Fitting an antibody to a patch of mixed charge

A surface with both acidic and basic side chains poses an awkward problem, because a charge that suits one spot may be repelled a short distance away. Our target, a tetratricopeptide repeat protein from sulfur-oxidizing symbionts, has such a site. Lysines lie among the greasy residues of its N-terminal tail, while glutamates line a nearby helix and the loop after it.

The target sequence: MLKKMTLDELKAELNAINSSDNHTRKIEICTQILELIPEEAKDDKFKAFNDRGSTYANLGEYQKAINDYYQSIQ

The starting antibody Fv: VH: EVQLVESGGVVVQPGGSLRLSCAASGFTIISYSTSWVRQAPGKGLEWVSLIFRYGDTTYYADSVKGRFTISRDNSKNSLYLQMSSLRAEDTALYYCASTYSVRTSGYSYRKDVWGKGTTVTVSS VL: DIQMTQSPSSLSASVGDRVTITCQASQVIDRWLNWYQQKPGKAPKLLIYDASNLYTGVPSRFSGSGSGTDFTFTISSLQPEDIATYYCQQDDYYPLTFGPGTKVDIK

Computed backbone of the complex, before any changes:
């Protein structure tokens, strides 16, 4: 059972854990942000995909990282 | 003029397999979270499965986990539910439902699109 | 999973009556509860989202309130076209869950 958070809560937690090595939580947060952002919020979309891509790269999930970096610039 | 149209519902035998389709028009399916919701005859609504925007996260109800797979084909603006190991209790009208949601501390916005459903009957 | 209950399971009322339906969640879901209307033979329609927000195009006689575990849906003046089954749905946790529904009829 996974709690849905508001966009404000998600952004706040991402900032709080950004320097941490909690990769699983970073992926969860970025994924939920992408679920909730308005389509026109390009800066939010870029940041969420970019942060998730970086986290996948740190985990050695390189294909997922590449896919996320690609999506961040769309 | 936004629309979802389900198809593929038929009569199948227990243990069988079936793929349902959900085609979107008037909007881009990848920008929405989309669910399958079913309703057995004379019964209430049951959420079955969901795929997030951008197609990389899925959820399933416990009653279908391991038997059903939700997927998306962005080039066809379509969503699918692959059903296997079907049981009598899977008999239902299956709806496709897309949601666009924004939820902040000071603002909420939601847009729903529902199809008319497609009927699956599991009977010997 | 979060269990949802509704009261009553069915009701009959006269045109013009105030109708109240309640919904309870098995744990705190803040204000993240939706109300759907389903008329016989039709797909569900969203009426109220996030406890109290009226969905676009929905008549103002429909309203919702509550937070936490206890929620109320009200039709201020029942109309013949409001014959339907009404479902609450929690929208705070995956998997999403519906209440069992409340059937509303005209006397």
């Amino acid at each position: 059972m996974l709690k849905k958070m508001t966009l404000d809560e998600l952004k706040a937690e991402l900032n709080a854990i950004n320097s941490s090595d909690n990769h699983t939580r970073k992926i969860e947060i970025c994924t939920q942000i992408l679920e909730l952002i308005p389509e026109e919020a390009k800066d939010d979309k870029f940041k969420a995909f970019n942060d998730r891509g970086s986290t996948y790269a740190n985990l050695g999930e390189y294909q997922k990282a590449i896919n996320d970096y690609y999506q961040s610039i769309q | 003029e936004v629309q979802l149209v389900e198809s593929g519902g038929v009569v199948v035998q227990p243990g069988g397999s079936l793929r349902l389709s959900c085609a979107a028009s008037g909007f881009t399916i990848i920008s929405y979270s989309t669910s399958w919701v079913r309703q057995a005859p004379g019964k209430g609504l049951e959420w079955v499965s969901l795929i997030f925007r951008y197609g990389d996260t899925t959820y399933y109800a416990d009653s279908v986990k391991g038997r059903f797979t939700i997927s998306r084909d962005n080039s066809k603006n379509s969503l699918y539910l692959q059903m296997s190991s079907l049981r009598a209790e899977d008999t239902a009208l299956y709806y496709c439902a897309s949601t666009y949601s924004v939820r902040t501390s000071g603002y909420s916005y939601r847009k729903d699109v529902w199809g008319k459903g497609t009927t699956v009957t599991v009977s010997s | 999973d979060i269990q949802m209950t509704q009261s009553p399971s069915s009701l009959s009322a006269s045109v013009g009556d105030r109708v109240t339906i309640t919904c309870q969640a098995s744990q705190v879901i803040d204000r993240w509860l939706n109300w759907y209307q389903q008329k016989p033979g039709k797909a569900p329609k969203l009426l109220i989202y996030d406890a109290s927000n009226l969905y676009t195009g929905v008549p103002s006689r429909f309203s919702g309130s509550g937070s936490g575990t206890d929620f109320t849906f009200t039709i201020s003046s029942l109309q013949p076209e409001d014959i339907a089954t009404y479902y609450c749905q929690q929208d705070d946790y995956y998997p999403l869950t519906f209440g069992p529904g409340t059937k509303v009829d005209i006397k």

Residues are numbered sequentially along each chain, with no antibody numbering scheme. Every structure and outcome here is computed rather than measured.

At the start, the light chain lies along the target's tail, M1 to T6. The heavy chain covers the helix around target E35 and the loop around E39, and its CDR-H3 reaches L7 and D8. Each candidate is made from the best design so far, the reference, and compared with it.

The first candidate swaps S to T at heavy-chain position 105 and P to D at light-chain position 95, and the model expects improved binding. In CDR-H3, the threonine only grazes target D8, where serine made hydrogen bonds. In CDR-L3, the aspartate brushes target L2, while proline had no steady partner. These contacts don't explain the gain, and neither swap can take sole credit. Both carry forward.

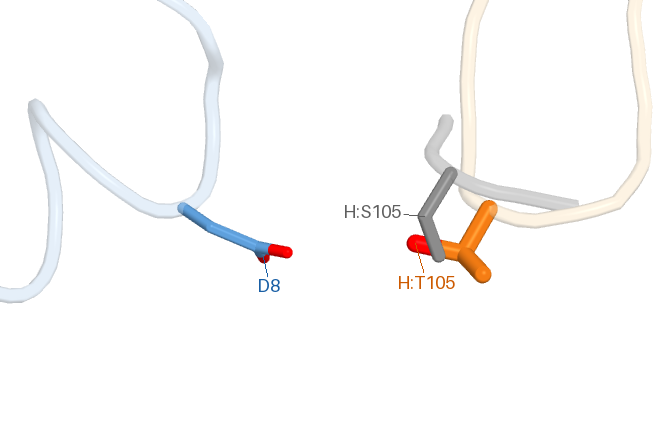
S to T at heavy-chain position 105 near target D8, with the old side chain gray, the new one orange and target residues blue. Throughout, dashed lines are the polar contacts of just the one model drawn; only those that persist from model to model count as bonds in the text.

Next come F to R at heavy-chain position 52, D to S at heavy-chain position 56 and D to F at light-chain position 92. Of the two designs, the reference is predicted to bind far better, and the candidate cannot be placed reliably. The swaps remove a ring resting against target T31 and E35, along with aspartates paired with target R52 and K3. Any of these losses could matter.

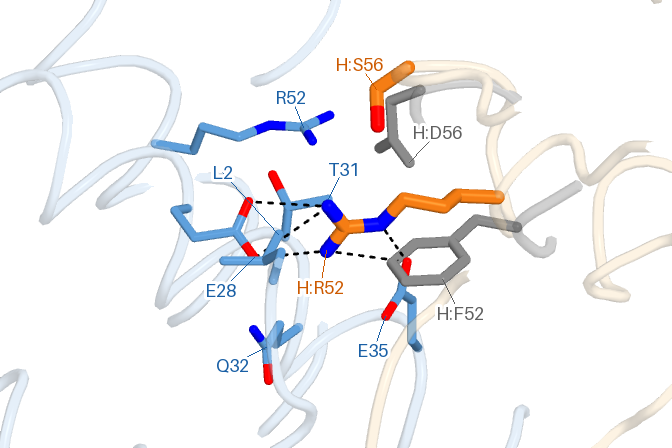
F to R at heavy-chain position 52 and D to S at 56, with target T31, E35 and R52.

With S to R at heavy-chain position 31 and F to R at 52, predicted binding is weaker. In CDR-H1, the first arginine turns a glancing contact with target E39 into a salt bridge. In CDR-H2, the second pairs with target E28 and E35. However, heavy-chain S33 and R53 lose hydrogen bonds to E35, and heavy-chain D56 loses its salt bridge to target R52. Those costs may outweigh the well-matched charges.

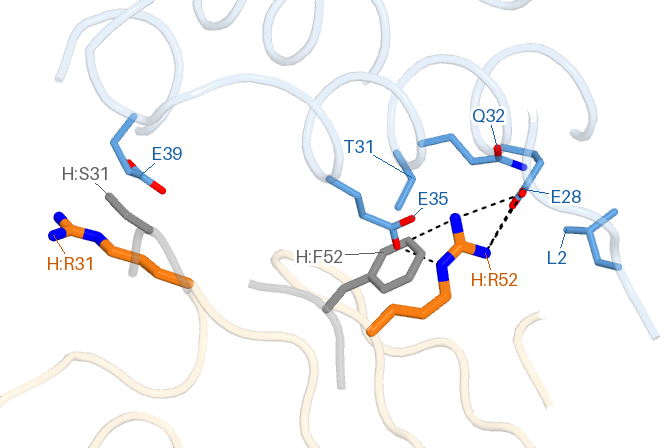
S to R at heavy-chain position 31 and F to R at 52, with target E28, E35 and E39.

A swap of Y to A at light-chain position 94 is predicted to land far behind the reference. The backbone hydrogen bond to target L2 survives, but the ring that lay against L2 and K4 is gone. That suggests the tail needs a broad side chain to rest on here.

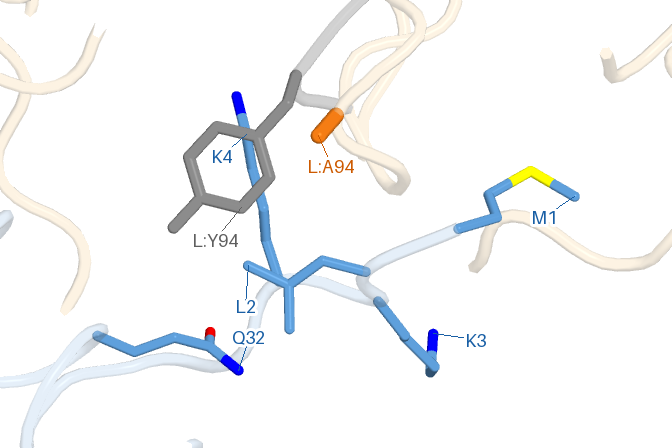
Y to A at light-chain position 94, with target L2 and K4.

Given F to R at heavy-chain position 52 alone, the model expects greatly diminished binding. The ring's contact with target T31 and E35 is removed, and no dependable pose emerges. The same arginine did less harm alongside heavy-chain R31, so its effect seems to depend on its company.

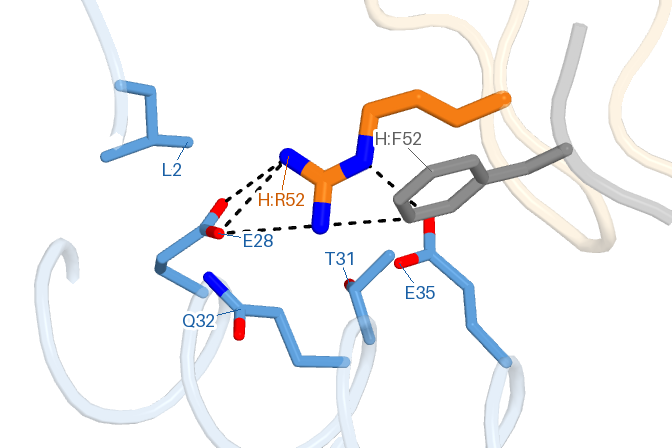
F to R at heavy-chain position 52, with target E28, T31 and E35.

For R to L at heavy-chain position 53, the prediction strongly favors the reference, and the candidate's placement is uncertain. This CDR-H2 arginine hydrogen-bonds to the backbone of target L34 and I37, where the helix ends. Helix ends expose carbonyl oxygens, and leucine's side chain has no hydrogen bond to offer them, which may explain the drop.

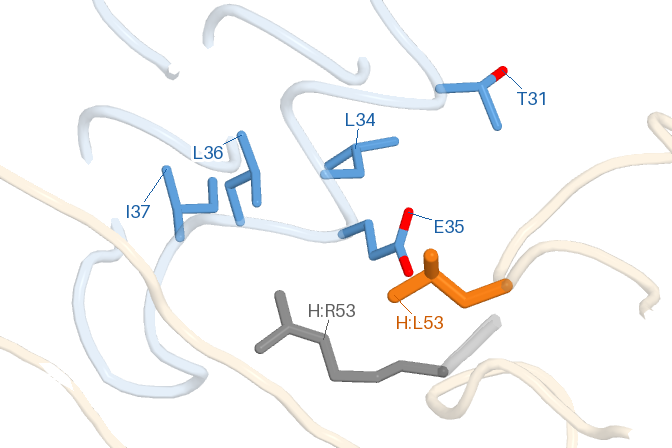
R to L at heavy-chain position 53, with target L34, E35 and I37.

With S to K at heavy-chain position 33 and F to N at 52, modelled binding is much worse. Both original residues meet target E35, serine through a hydrogen bond and phenylalanine through its ring. Lysine might complement a glutamate, but it needs much more room than serine. Without a trustworthy pose, crowding remains a guess.

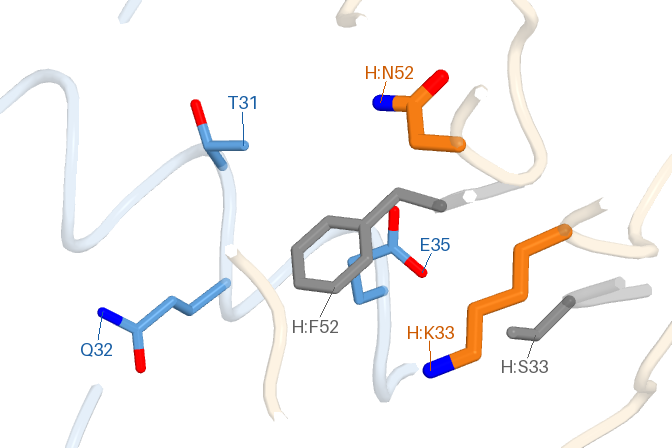
S to K at heavy-chain position 33 and F to N at 52, with target T31, Q32 and E35.

Swapping S to P at heavy-chain position 33 should leave the candidate behind the reference in predicted binding. The hydrogen bond to target E35 fades to a slight touch, although heavy-chain Y100 gains bonds to the backbone of target L36 and I37. Proline lacks a hydroxyl and constrains the loop, and either could be the cost.

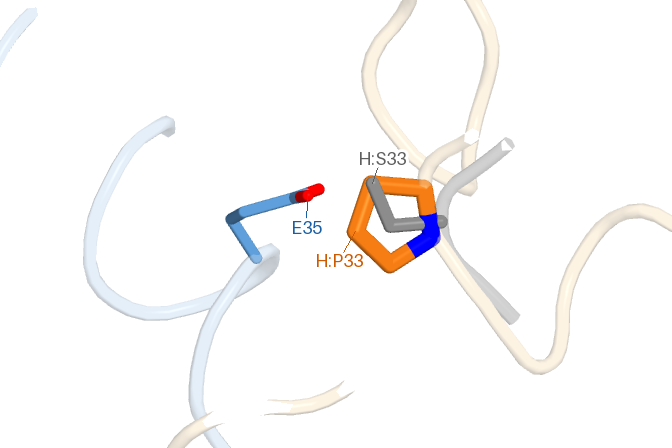
S to P at heavy-chain position 33, with target E35.

Given S to R at heavy-chain position 31, F to R at 52 and D to T at light-chain position 92, the model expects improved binding. The arginines again pair with target E39, E28 and E35. Threonine gives up the salt bridge to target K3, but lies against that lysine and keeps the backbone hydrogen bond to K4.

The arginine pair fell short without it, so the threonine makes the difference in this setting. Its branched side chain may suit lysine's hydrocarbon stem, and heavy-chain D56 also keeps the salt bridge it lost before. All three swaps join the reference.

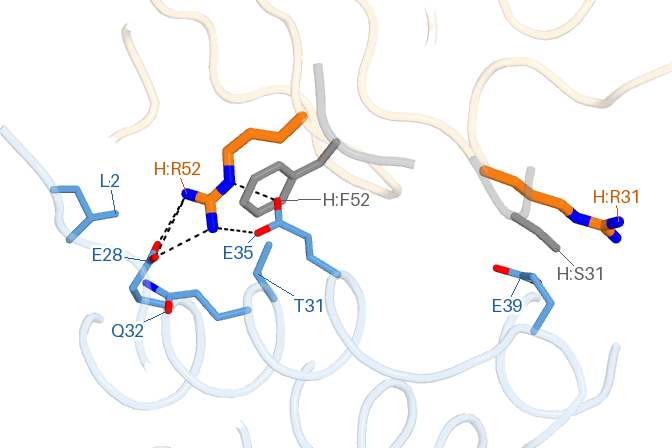
S to R at heavy-chain position 31 and F to R at 52, with target E28, T31, E35 and E39.

Now take R to T at heavy-chain position 53 and T to A at 105. Neither this candidate nor the reference is predicted to bind appreciably better, so the reference stays. Threonine merely skims the helix end that arginine bonded to, and alanine drops a hydrogen bond that heavy-chain T105 makes to target D8 in the current pose. The contacts don't explain this tolerance, though the newly added arginines may make heavy-chain R53 less necessary.

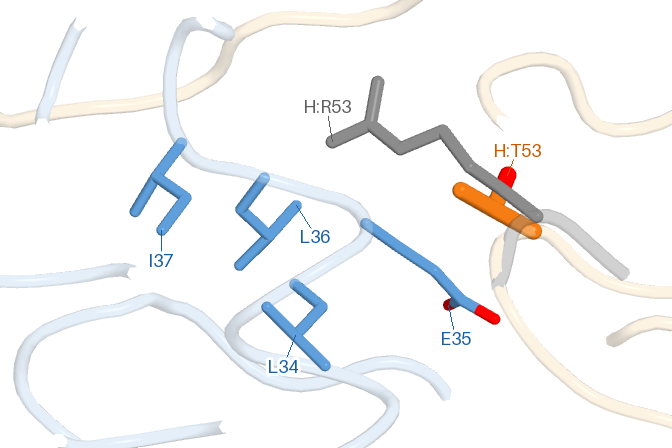
R to T at heavy-chain position 53, with target L34, E35 and I37.

With G to S at heavy-chain position 55, predicted binding is stronger. Glycine had no lasting contact, and serine only brushes target T31 and R52. So little contact hardly accounts for the gain, but replacing a flexible glycine may steady CDR-H2. The serine is kept.

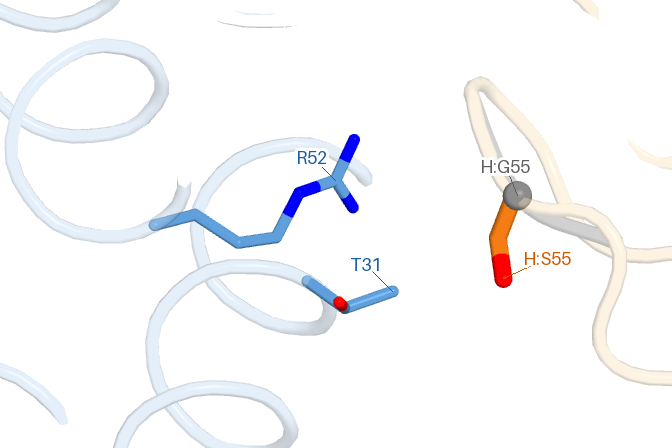
G to S at heavy-chain position 55, with target T31 and R52.

A light-chain candidate combines D to L at position 91, Y to T at 94 and D to E at 95, and is expected to finish far behind the reference. It has no convincing pose. It removes the salt bridge from light-chain D91 to target K4, and the tyrosine that now spans target L2, K4 and E35. The aspartate beside target M1 is also lengthened. Losing the ring fits the earlier alanine result, though blame cannot be divided.

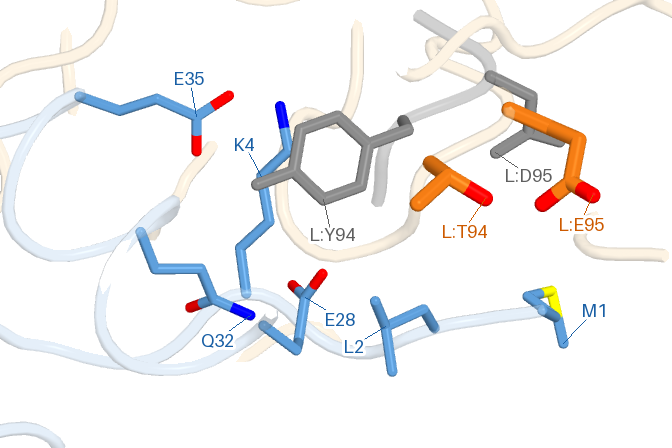
Y to T at light-chain position 94 and D to E at 95, with target M1, L2, K4 and E35.

Given R to K at heavy-chain position 53, D to S at light-chain position 91 and T to V at light-chain position 92, the model expects greatly diminished binding. Lysine still bonds to the backbone of target L34, but loses arginine's links to I37 and E39. Serine keeps a backbone hydrogen bond to target K4 but cannot form the salt bridge, while valine preserves threonine's contacts. Since heavy-chain R53 was replaceable once before, the lost pairing with K4 is a reasonable suspect.

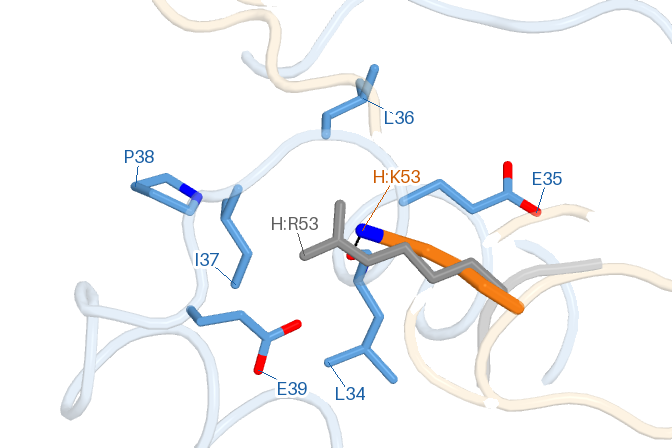
R to K at heavy-chain position 53, with target L34, E35, I37 and E39.

Against a heavy-chain candidate with R to H at position 52, R to K at 53 and S to W at 55, the reference is by far the better predicted binder. The model cannot settle on a pose. Histidine, usually neutral, is a poor substitute for an arginine bridging target E28 and E35. Lysine offers fewer donors to the helix end, and tryptophan may crowd target T31 and R52.

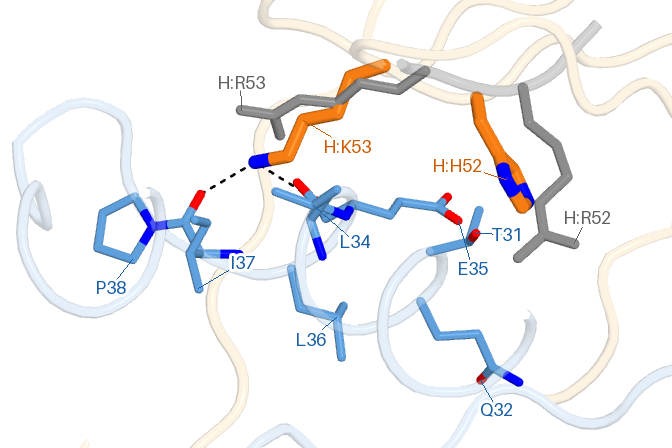
R to H at heavy-chain position 52 and R to K at 53, with target T31, L34, E35 and I37.

With V to W at heavy-chain position 102, R to Q at 103 and D to Y at light-chain position 95, modelled binding is much worse. Tryptophan adds target I37 to valine's contact with P38, glutamine removes a positive charge near target K4, and tyrosine stays against M1. Yet heavy-chain T104 and T105 lose target L7 and D8, and light-chain W32 loses M5. Locally attractive swaps may have unseated their neighbors.

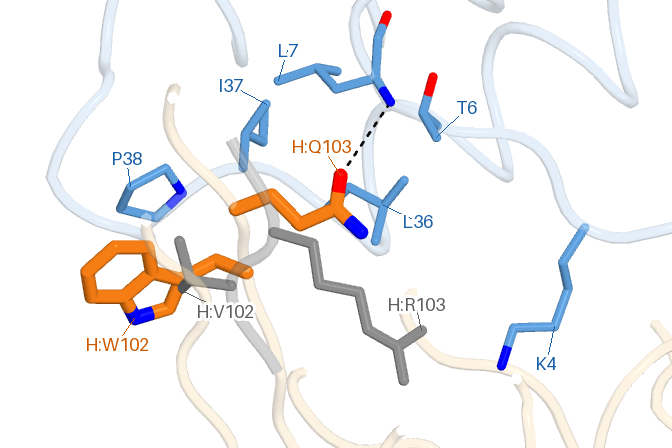
V to W at heavy-chain position 102 and R to Q at 103, with target K4, L7, L36, I37 and P38.

Combining D to S at heavy-chain position 56, S to T at 101 and T to F at light-chain position 92 is predicted to put the candidate behind the reference. The heavy-chain positions make faint contact at most, before or after. Phenylalanine keeps threonine's contacts with target K3 and K4, but light-chain D30 loses its salt bridge to K3, and light-chain W32 lets go of K4 and M5. The larger ring may be nudging the tail away from CDR-L1.

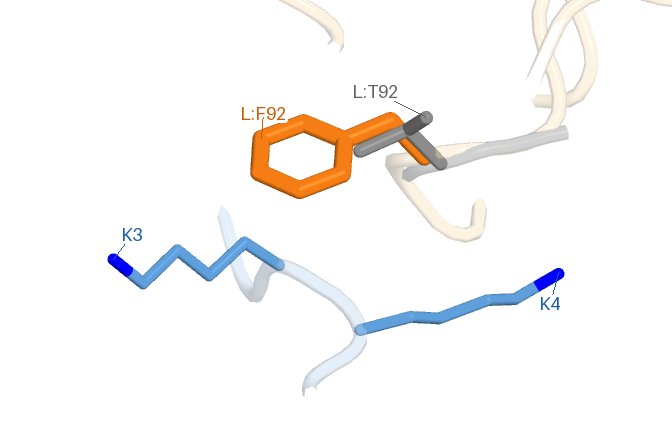
T to F at light-chain position 92, with target K3 and K4.

Given Y to W at light-chain position 93 and D to P at 95, the model expects essentially unaltered binding. Tryptophan covers target M1, L2 and K3 as tyrosine did, while the restored proline makes lighter contact with M1. Either ring seems adequate, and the reference stays.

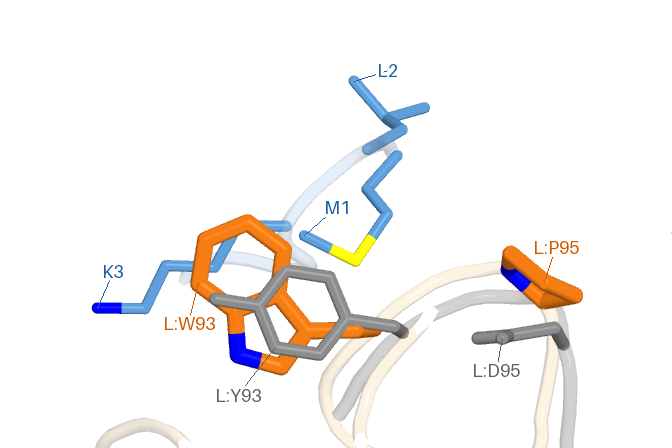
Y to W at light-chain position 93 and D to P at 95, with target M1, L2 and K3.

For R to K at heavy-chain position 31, the prediction favors neither design. Lysine lies against target E39 and forms a salt bridge just as arginine does, suggesting that a long, positive side chain is enough. The arginine remains.

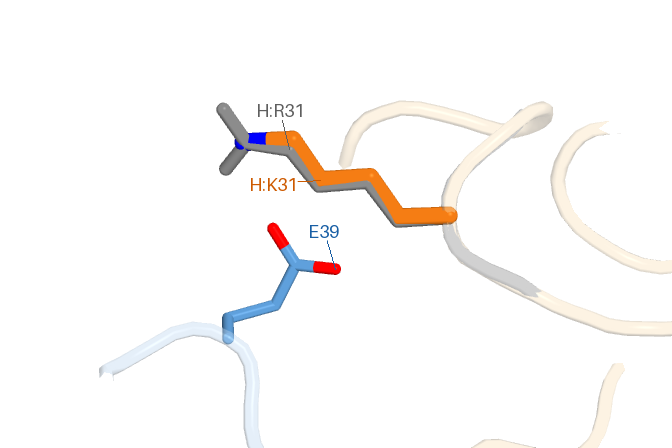
R to K at heavy-chain position 31, with target E39.

The best design overall is the reference that gained G to S at heavy-chain position 55. It also carries heavy-chain R31, R52 and T105 and light-chain T92 and D95. It has a confidently modelled interface and is predicted to bind far better than the starting antibody.

Its sequence: VH: EVQLVESGGVVVQPGGSLRLSCAASGFTIIRYSTSWVRQAPGKGLEWVSLIRRYSDTTYYADSVKGRFTISRDNSKNSLYLQMSSLRAEDTALYYCASTYSVRTTGYSYRKDVWGKGTTVTVSS VL: DIQMTQSPSSLSASVGDRVTITCQASQVIDRWLNWYQQKPGKAPKLLIYDASNLYTGVPSRFSGSGSGTDFTFTISSLQPEDIATYYCQQDTYYDLTFGPGTKVDIK

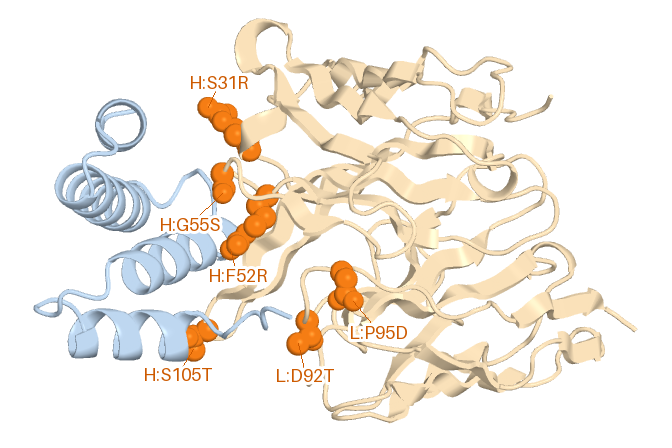
The whole final complex, with the target pale blue, the binder pale orange and side chains that differ from the start as orange spheres.

Along the target's acidic helix and loop, the predictions favor positive charge: arginine or lysine at heavy-chain position 31 for E39, and arginine at 52 for E28 and E35. The arginine pair helps only when accompanied by threonine at light-chain position 92. Heavy-chain R53 suits the exposed backbone at the helix end, though a candidate with threonine there holds level. Serine is preferred to glycine at heavy-chain position 55 and to proline at 33.

Along the target's tail, the predictions favor rings at light-chain positions 93 and 94, with the tyrosine at 94 especially worth keeping. They also point, less directly, to aspartate at light-chain position 91 for target K4. They discourage shrinking light-chain Y94, placing leucine at heavy-chain position 53 and introducing heavy-chain R52 alone. Bulky rings at heavy-chain positions 55 and 102 or light-chain positions 92 and 95 also deserve caution, although they appear only alongside other swaps.